A tryptophan on a surface loop is the landmark of this site: a broad aromatic side chain beside a glycine-containing turn, with an arginine close by in the modelled complex. The target is the phage gp6-like head-tail connector protein from Hyphomicrobiales, possibly one domain of it. The binder is a 63-residue minibinder.

Target sequence: MYRPVLVTPPAAKPLTLEEVKAHLDVSYTDKDTEITLLLDAAIAYLDGWTGILGRCLMPQTWRQDFDDFSRCLRLPLFQAASITSVKYDDSSAVEQTVSSSFYDLLTDDRGGFVRFKDTYSFAAVNSQRPAVRVAYVAGYADAASVPAAIKAAMLLLIRHWFDNPGAVQVGQPAQAMPFAVDALLAPYRRISF

Starting binder, the first reference: SRFADWSDATLEEFYADEYRKTKADLLARIRAAGGLSPSLERRAQRILRWIAQERRRELRRRR

Structure prediction before any mutation:
Amino acid sequence: MYRPVLVTPPAAKPLTLEEVKAHLDVSYTDKDTEITLLLDAAIAYLDGWTGILGRCLMPQTWRQDFDDFSRCLRLPLFQAASITSVKYDDSSAVEQTVSSSFYDLLTDDRGGFVRFKDTYSFAAVNSQRPAVRVAYVAGYADAASVPAAIKAAMLLLIRHWFDNPGAVQVGQPAQAMPFAVDALLAPYRRISF
Amino acid sequence: SRFADWSDATLEEFYADEYRKTKADLLARIRAAGGLSPSLERRAQRILRWIAQERRRELRRRR
Repeated sequence: MYRPVLVTPPAAKPLTLEEVKAHLDVSYTDKDTEITLLLDAAIAYLDGWTGILGRCLMPQTWRQDFDDFSRCLRLPLFQAASITSVKYDDSSAVEQTVSSSFYDLLTDDRGGFVRFKDTYSFAAVNSQRPAVRVAYVAGYADAASVPAAIKAAMLLLIRHWFDNPGAVQVGQPAQAMPFAVDALLAPYRRISF
Repeated sequence: SRFADWSDATLEEFYADEYRKTKADLLARIRAAGGLSPSLERRAQRILRWIAQERRRELRRRR
């Protein structure tokens, strides 16, 4: 599988600074830069290809490259919400776009995939690989659509870091992340490829 | 898992690259907010190191 490429980062975060401050019981502004850092760190821990969930939290555009066409092209990040484009390099190395009338976005137990209609005859592609690429939007529709368990786990992580500025110490075993974080995230961790 | 076919060397390179990107992004956000204090930078680096360790631990559990 080719490494997924982030095309368009998310435009919004699953939690606002004010929601995080309310959770921390902080009314003053002099810690806002620190709290924003903790929120961004929690997002970085969970979100996208490099996160631990195999999920995008907020809508963002990714590109997946493939060697060639197949009837089903599997998309690695959940939840694929829409296909932005399907493109390929033709035998003359010219980039072409497949009309969206020739494919559908479908979802099964393992996530999203592009299904080409049986009436679509695959174009000849360039000999260089990768020759085919799919751009797609992944993520929950908006912040309210992000599962409450994921947001709760983020808030617990942020609280843990906020209360424990030296929580990670040299020479200690991995210190207890709150057990509740692991329990809240467990249903959302994707183990499929 | 999405990492099941990756060698240990590929995993280490992946995490080293993602650590550098995450660190660069967080430090840029701190600078844009009007200053990078030495204490805030040290805290960001500790959290990023913790994130990298947890990601490696999670991948080893799933392999």

The landmark is target W49. Near it are target R3 and the T50–G54 loop. Further along lie a helix carrying E34, L37, D40, A41 and Y45, then W161 and the loop around P165 and V168. The starting binder meets this surface with an N-terminal loop and two helices.

Everything here, structures and outcomes alike, is computed by a structural model: plausible, but not tested by measurement. Each candidate is compared with the current reference, and replaces it only if computed binding goes up.

## Candidate 1: R43V + R55I

Both mutations replace a helix 2 arginine with a branched hydrocarbon side chain. Computed binding goes down, so the reference stays. In the reference, binder R43 forms a salt bridge with target E34 and a hydrogen bond to the backbone of W161, while R55 hydrogen-bonds to the backbone of A44 and T50. The variant has no reliable modelled placement. Losing charge and polarity probably hurts, but the pair doesn't show which loss matters more.

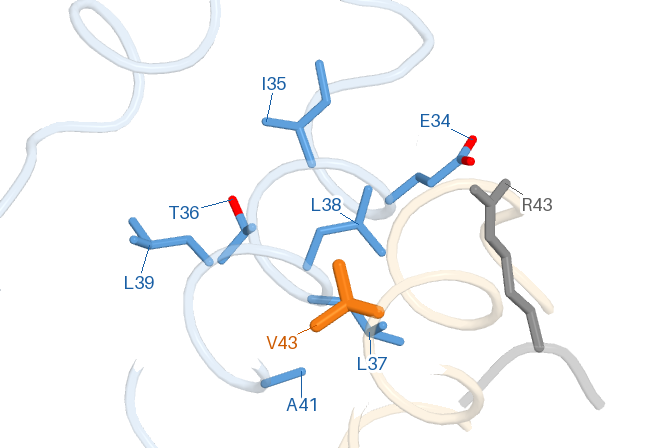
R43V laid onto the earlier design's pose, near target E34, L37 and L38, with the old side chain gray, the new one orange and the target blue. Throughout, dashed lines are the polar contacts of just the one model drawn; the text counts only contacts that most of the models share.

## Candidate 2: K21E + R43M

K21E reverses a charge on helix 1; R43M puts a flexible, uncharged side chain on helix 2. Computed binding goes down, and neither mutation is kept. Binder K21 sits near target R3, a like-charge pairing, so E21 looks sensible on paper. M43, however, cannot keep R43's salt bridge with target E34. That loss is a plausible cause, though the model cannot place this variant dependably and the two effects remain mixed.

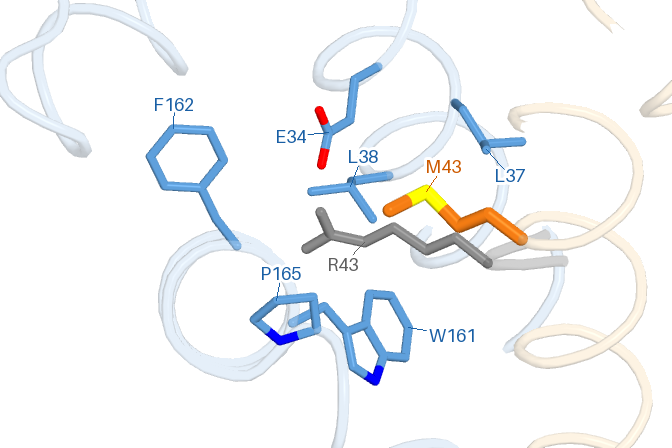
R43M beside target E34, W161 and P165.

## Candidate 3: F14S + W50A

Here two aromatic side chains shrink, one on each helix. Computed binding goes down; the reference is unchanged. Binder F14 packs against target R3 and W49, and binder W50 against Y45, W161, V168 and M177. S14 and A50 are too small to offer the same surface, which likely explains the drop. No trustworthy pose is available to divide the blame.

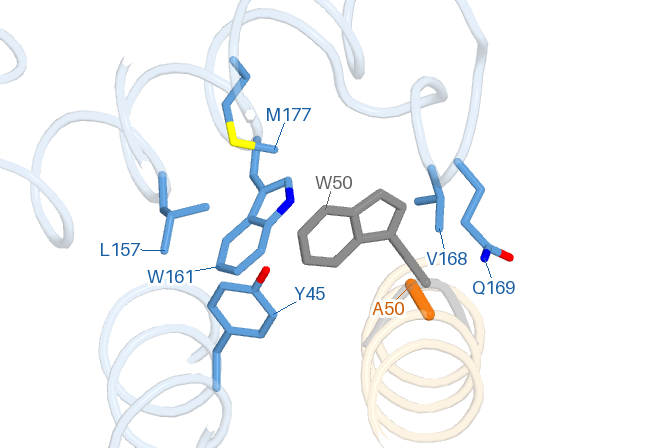
W50A facing target Y45, W161, V168 and M177.

## Candidate 4: R2Y

This single mutation exchanges a charged side chain for an aromatic one in the binder's N-terminal loop. Computed binding goes up, and Y2 enters the reference. R2 already packs against target W49; Y2 keeps that contact and adds M1. An aromatic ring probably suits this largely nonpolar pair better than a charged chain does.

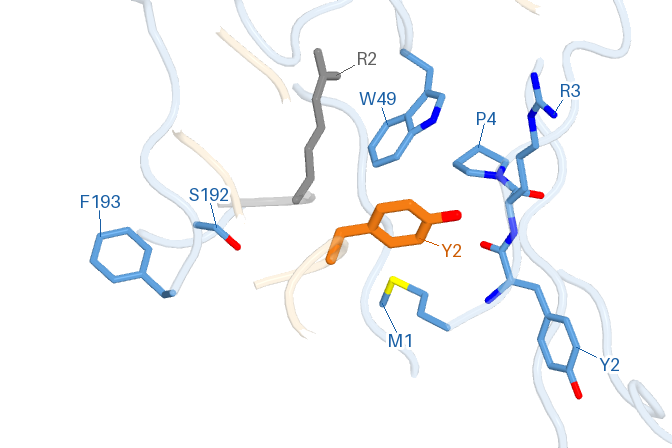
R2Y beside target M1 and W49.

## Candidate 5: Y2F + I51H

Y2F removes only a hydroxyl from the loop residue, while I51H puts a polar ring on helix 2. Computed binding goes down sharply, and both are dropped. In the reference, binder Y2 packs on target M1 and W49, and I51 on A41 and Y45. H51 is a more polar partner for that second patch, a likely problem. Still, the lost hydroxyl may contribute, and the variant's own contacts are too uncertain to settle it.

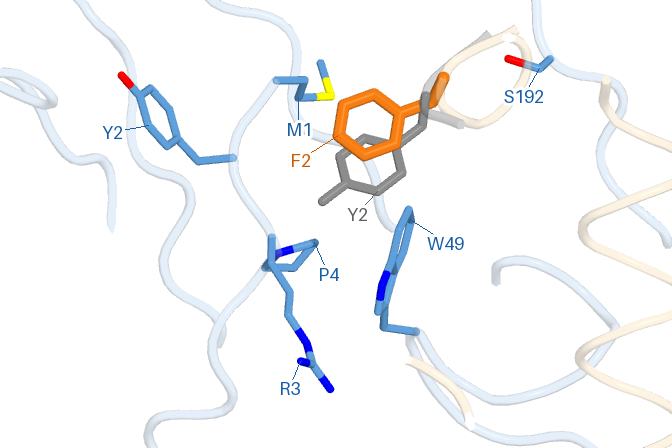
Y2F laid onto the earlier design's pose, near target M1, R3 and W49.

## Candidate 6: E13A + F14Y + S39R

Two mutations fall on helix 1 and one at the start of helix 2. Computed binding goes up, and all three are carried forward. Binder E13 has no steady target contact, nor does A13. Y14 keeps the packing on target R3 and gains a hydrogen bond to W49, while R39 forms a salt bridge with E34. Elsewhere, binder R29 loses its salt bridge with D40 and R55 a hydrogen bond to T50. The new polar contacts probably outweigh those losses, but the trio's effects cannot be separated.

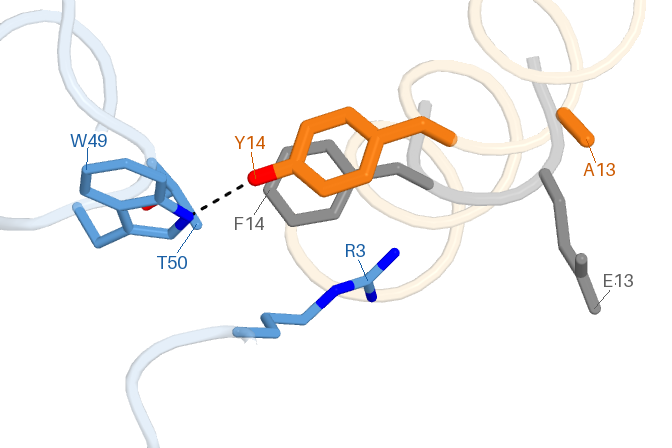
F14Y and E13A near target R3, W49 and T50.

## Candidate 7: I30R + L40E

Both mutations put charge where the binder has hydrocarbon, I30 on helix 1 and L40 on helix 2. Computed binding goes down by a large margin, and the reference holds. Binder I30 packs on target L37; L40 packs on T33, E34 and L37. E40 would bring negative charge towards E34, and R30 would bring charge to a leucine, so a mismatch is likely at either position. With no dependable pose, their shares stay unknown.

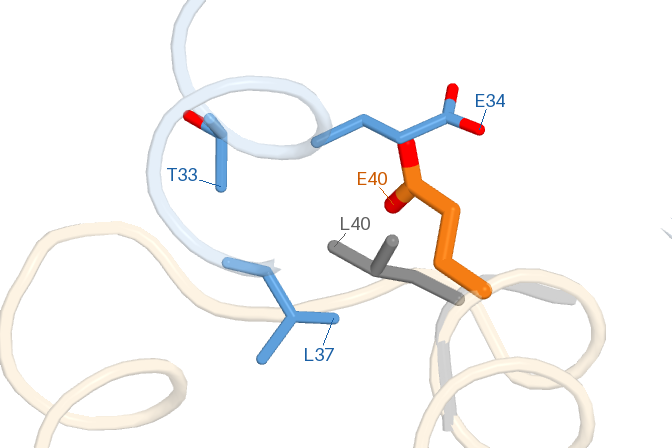
L40E beside target T33, E34 and L37.

## Candidate 8: E58M

E58M swaps a negative side chain for an uncharged one late in helix 2. Computed binding goes down, so E58 remains. M58 still packs on target I52 and even adds R189, while binder F3 loses its packing on W49. The extra contact does not rescue the candidate. One likely reason is that methionine cannot offer R189 an opposite charge.

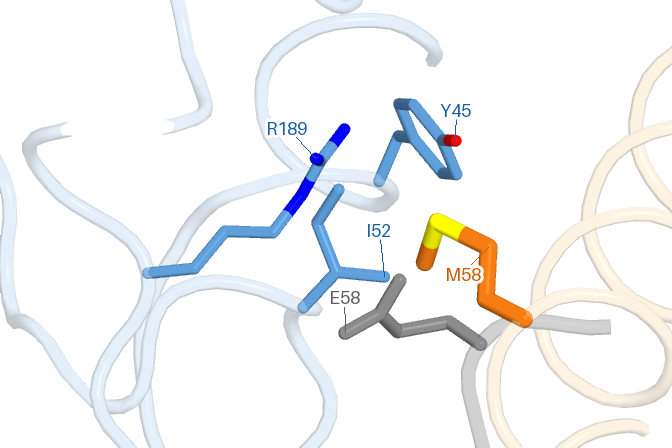
E58M near target Y45, I52 and R189, with the old binder laid onto the new pose.

## Candidate 9: K21E + E54Q

K21E returns, now joined by E54Q, which neutralizes a helix 2 side chain. Computed binding goes up, and both mutations join the reference. Binder E21 forms a salt bridge with target R3, where K21 had placed like charges together; this is the clearest likely gain. Q54 still packs on Y45. Binder R55 now hydrogen-bonds to the backbone of W49 and G51 instead of A44. The pair does not reveal what E54Q adds.

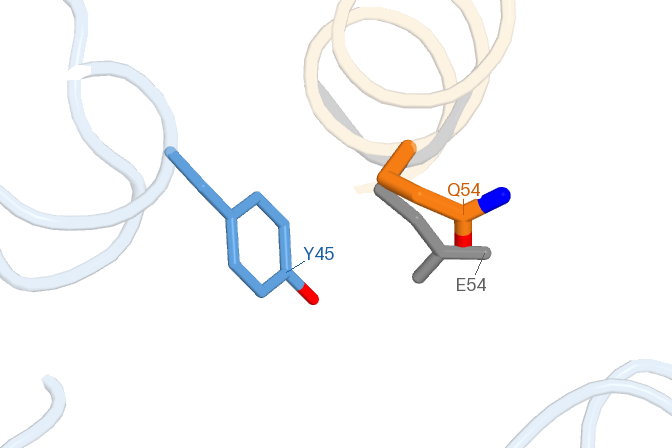
E54Q beside target Y45.

## Candidate 10: R55F

A large aromatic side chain replaces binder R55, near the target's W49–G51 loop. Computed binding goes down heavily, and R55 stays. In the reference it hydrogen-bonds to the backbone of W49 and G51 and packs on T50. Phenylalanine has bulk but cannot form those side-chain hydrogen bonds, which probably accounts for the loss, although the variant's pose is unreliable.

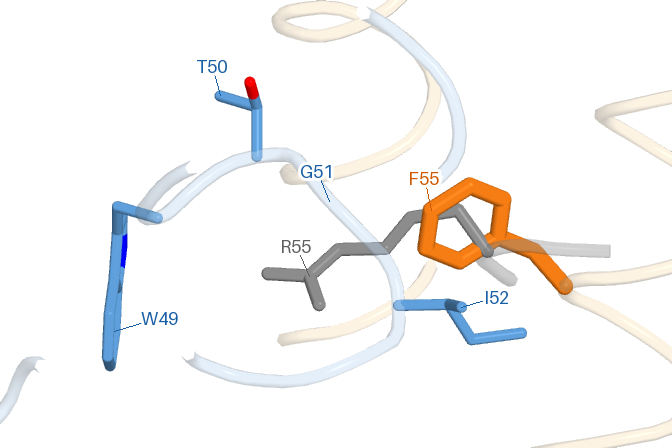
R55F near target W49, T50, G51 and I52.

## Candidate 11: S1F + E21D

S1F adds an aromatic ring at the binder's first residue; E21D shortens an acid on helix 1. Computed binding goes down severely, and neither is kept. S1 has no steady target contact, whereas E21 holds a salt bridge with target R3. D21 keeps the charge on a shorter side chain, which may weaken that pairing. The contacts cannot say whether this or the new F1 does the damage.

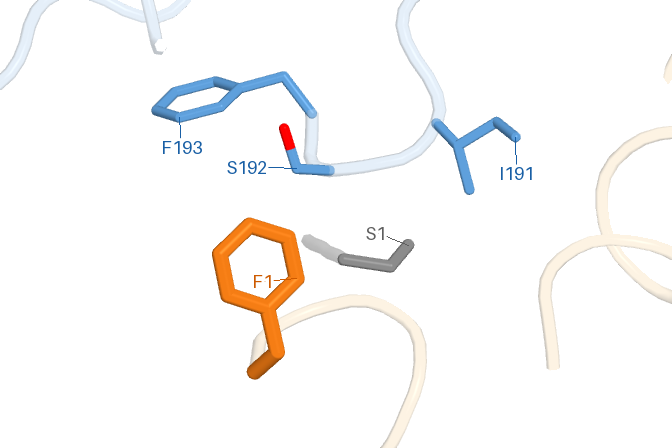
S1F laid onto the earlier design's pose, near target I191, S192 and F193.

## Candidate 12: R55M

Position 55 is tested again, this time with a flexible, unbranched side chain. Computed binding goes down strongly, and the reference is retained. M55, like F55, cannot reproduce the arginine's hydrogen bonds to the backbone of target W49 and G51. Changing the shape of the nonpolar replacement does not help, so polarity is the likelier requirement.

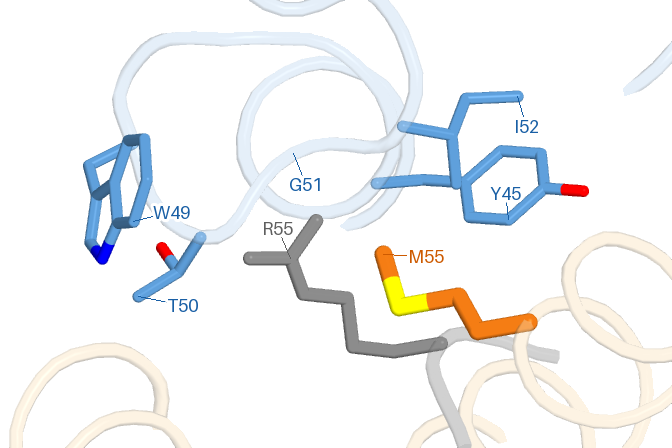
R55M near target Y45, W49, T50 and G51.

## Candidate 13: L26I + I30A

Both mutations sit on helix 1: one reshapes a hydrocarbon side chain, the other trims it. Computed binding goes up, and both are adopted. I26 still packs on target D40, while A30 makes only slight contact with T33 and L37. Elsewhere, the backbone of binder G34 gains a hydrogen bond to T33, and I51 reaches W161. These gains may compensate for the smaller A30, but the contacts do not show which mutation helps.

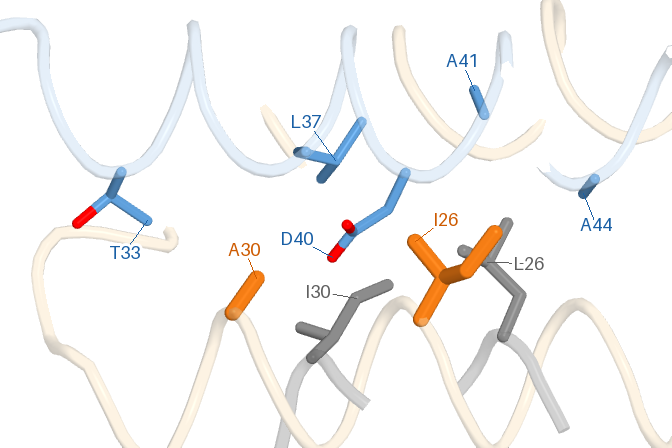
L26I and I30A near target T33, L37, D40 and A41.

## Candidate 14: R43L

R43L makes position 43 on helix 2 nonpolar, this time as a lone mutation. Computed binding goes up, and L43 becomes part of the reference. The arginine's salt bridge with target E34 and its hydrogen bond to the W161 backbone disappear, while L43 packs on E34 and P165. Binder R39 now pairs with E34, which probably covers the lost charge. Some other contacts fade, including R29's salt bridge with D40. V43 and M43 came in pairs and before R39 was present, so they are not clean comparisons.

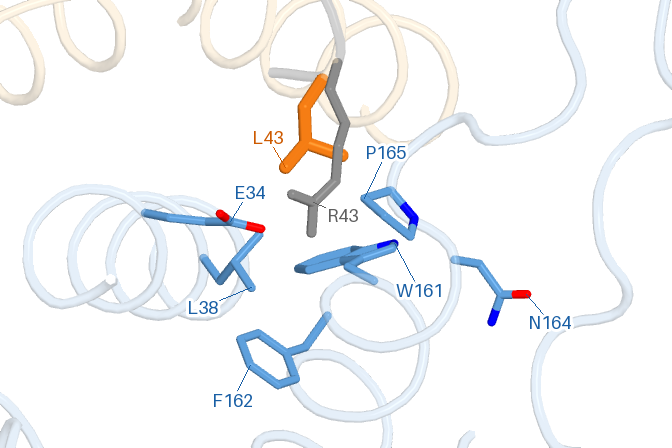
R43L beside target E34, W161 and P165.

## Candidate 15: I26M + I51L

Two isoleucines, one per helix, become equally nonpolar but differently shaped side chains. Computed binding goes down by a wide margin, and both isoleucines stay. Binder I26 packs on target D40 and A44; I51 packs on A41 and Y45. Since hydrophobicity is largely preserved, shape is the likelier issue, though no dependable pose shows which change is responsible.

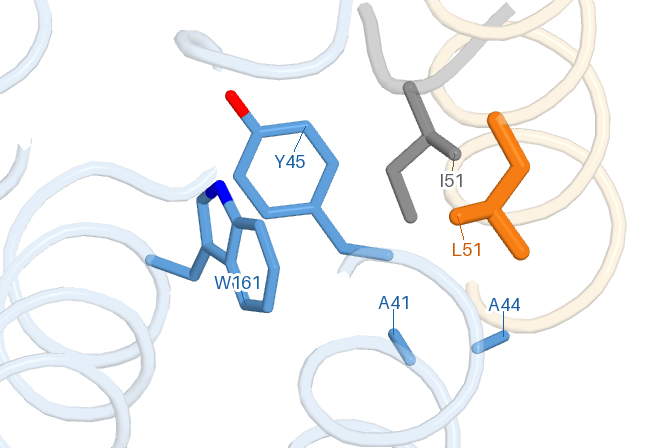
I51L near target A41, A44, Y45 and W161.

## Candidate 16: Y15V + R20E

Both mutations lie on helix 1, at positions without steady target contacts. Computed binding goes up, and both are carried forward. V15 and E20 touch nothing on the target either. Binder I26 exchanges its packing on A44 for L37 and A41, and R29 regains its salt bridge with D40. Those shifts accompany the gain, but the contacts do not explain how V15 or E20 would cause them.

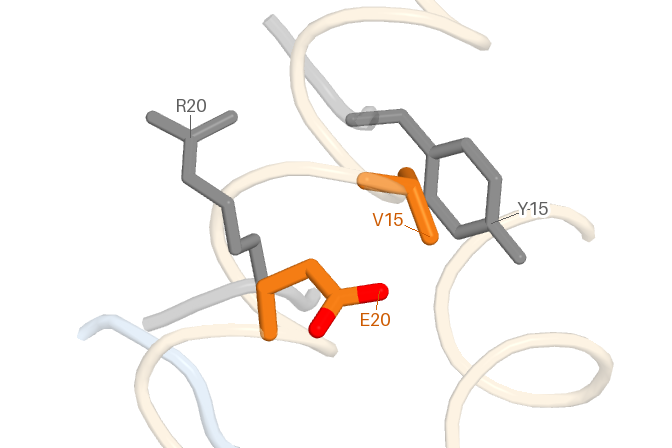
Y15V and R20E on the binder, with no target residue close enough to be drawn.

The last reference is the best design overall, with computed binding far above the starting binder's.

Final design: SYFADWSDATLEAYVADEYEETKADILARARAAGGLSPRLERLAQRILRWIAQQRRRELRRRR

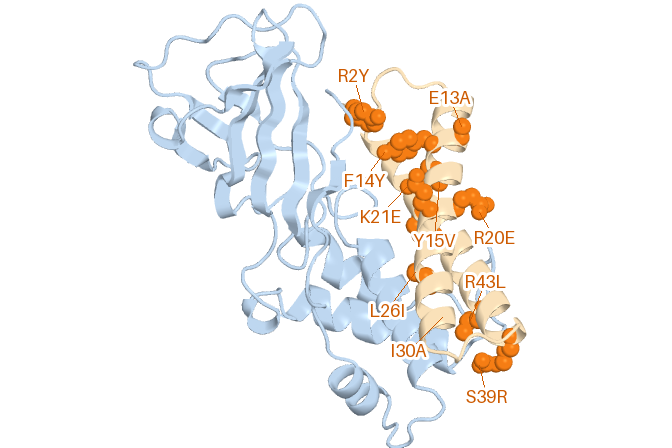
The whole final complex, with the target pale blue, the binder pale orange and the side chains that differ from the start shown as orange spheres.

## What this target wants from a binder

The predictions favor an aromatic N-terminal edge around target W49. Y2 is supported by a single mutation; Y14 fits the same picture, but it arrived with two others. The firmest lesson is arginine at position 55: F and M each fail alone, and I fails in a pair, consistent with a need for hydrogen bonds to the W49–G51 loop backbone.

Charges should answer the target's own. E58 near R189 is backed by a single mutation. E21 facing R3 and R39 facing E34 look favorable, with the doubt that comes from combined mutations.

Along the helix from T33 to Y45, and on to W161, the model favors fitted nonpolar side chains: I26, L40, L43, W50 and I51. Only L43 is isolated by a mutation of its own, and it shows that losing an arginine can pay when a neighbor serves the same acid. Position 30 accepts alanine in a successful pair.

What to avoid, then, is a nonpolar residue at 55, lost charge at 58 and, more tentatively, charge at 30 or 40, a polar ring at 51, or small side chains at 14 and 50. Even swaps between similar hydrocarbons at 26 and 51 deserve caution.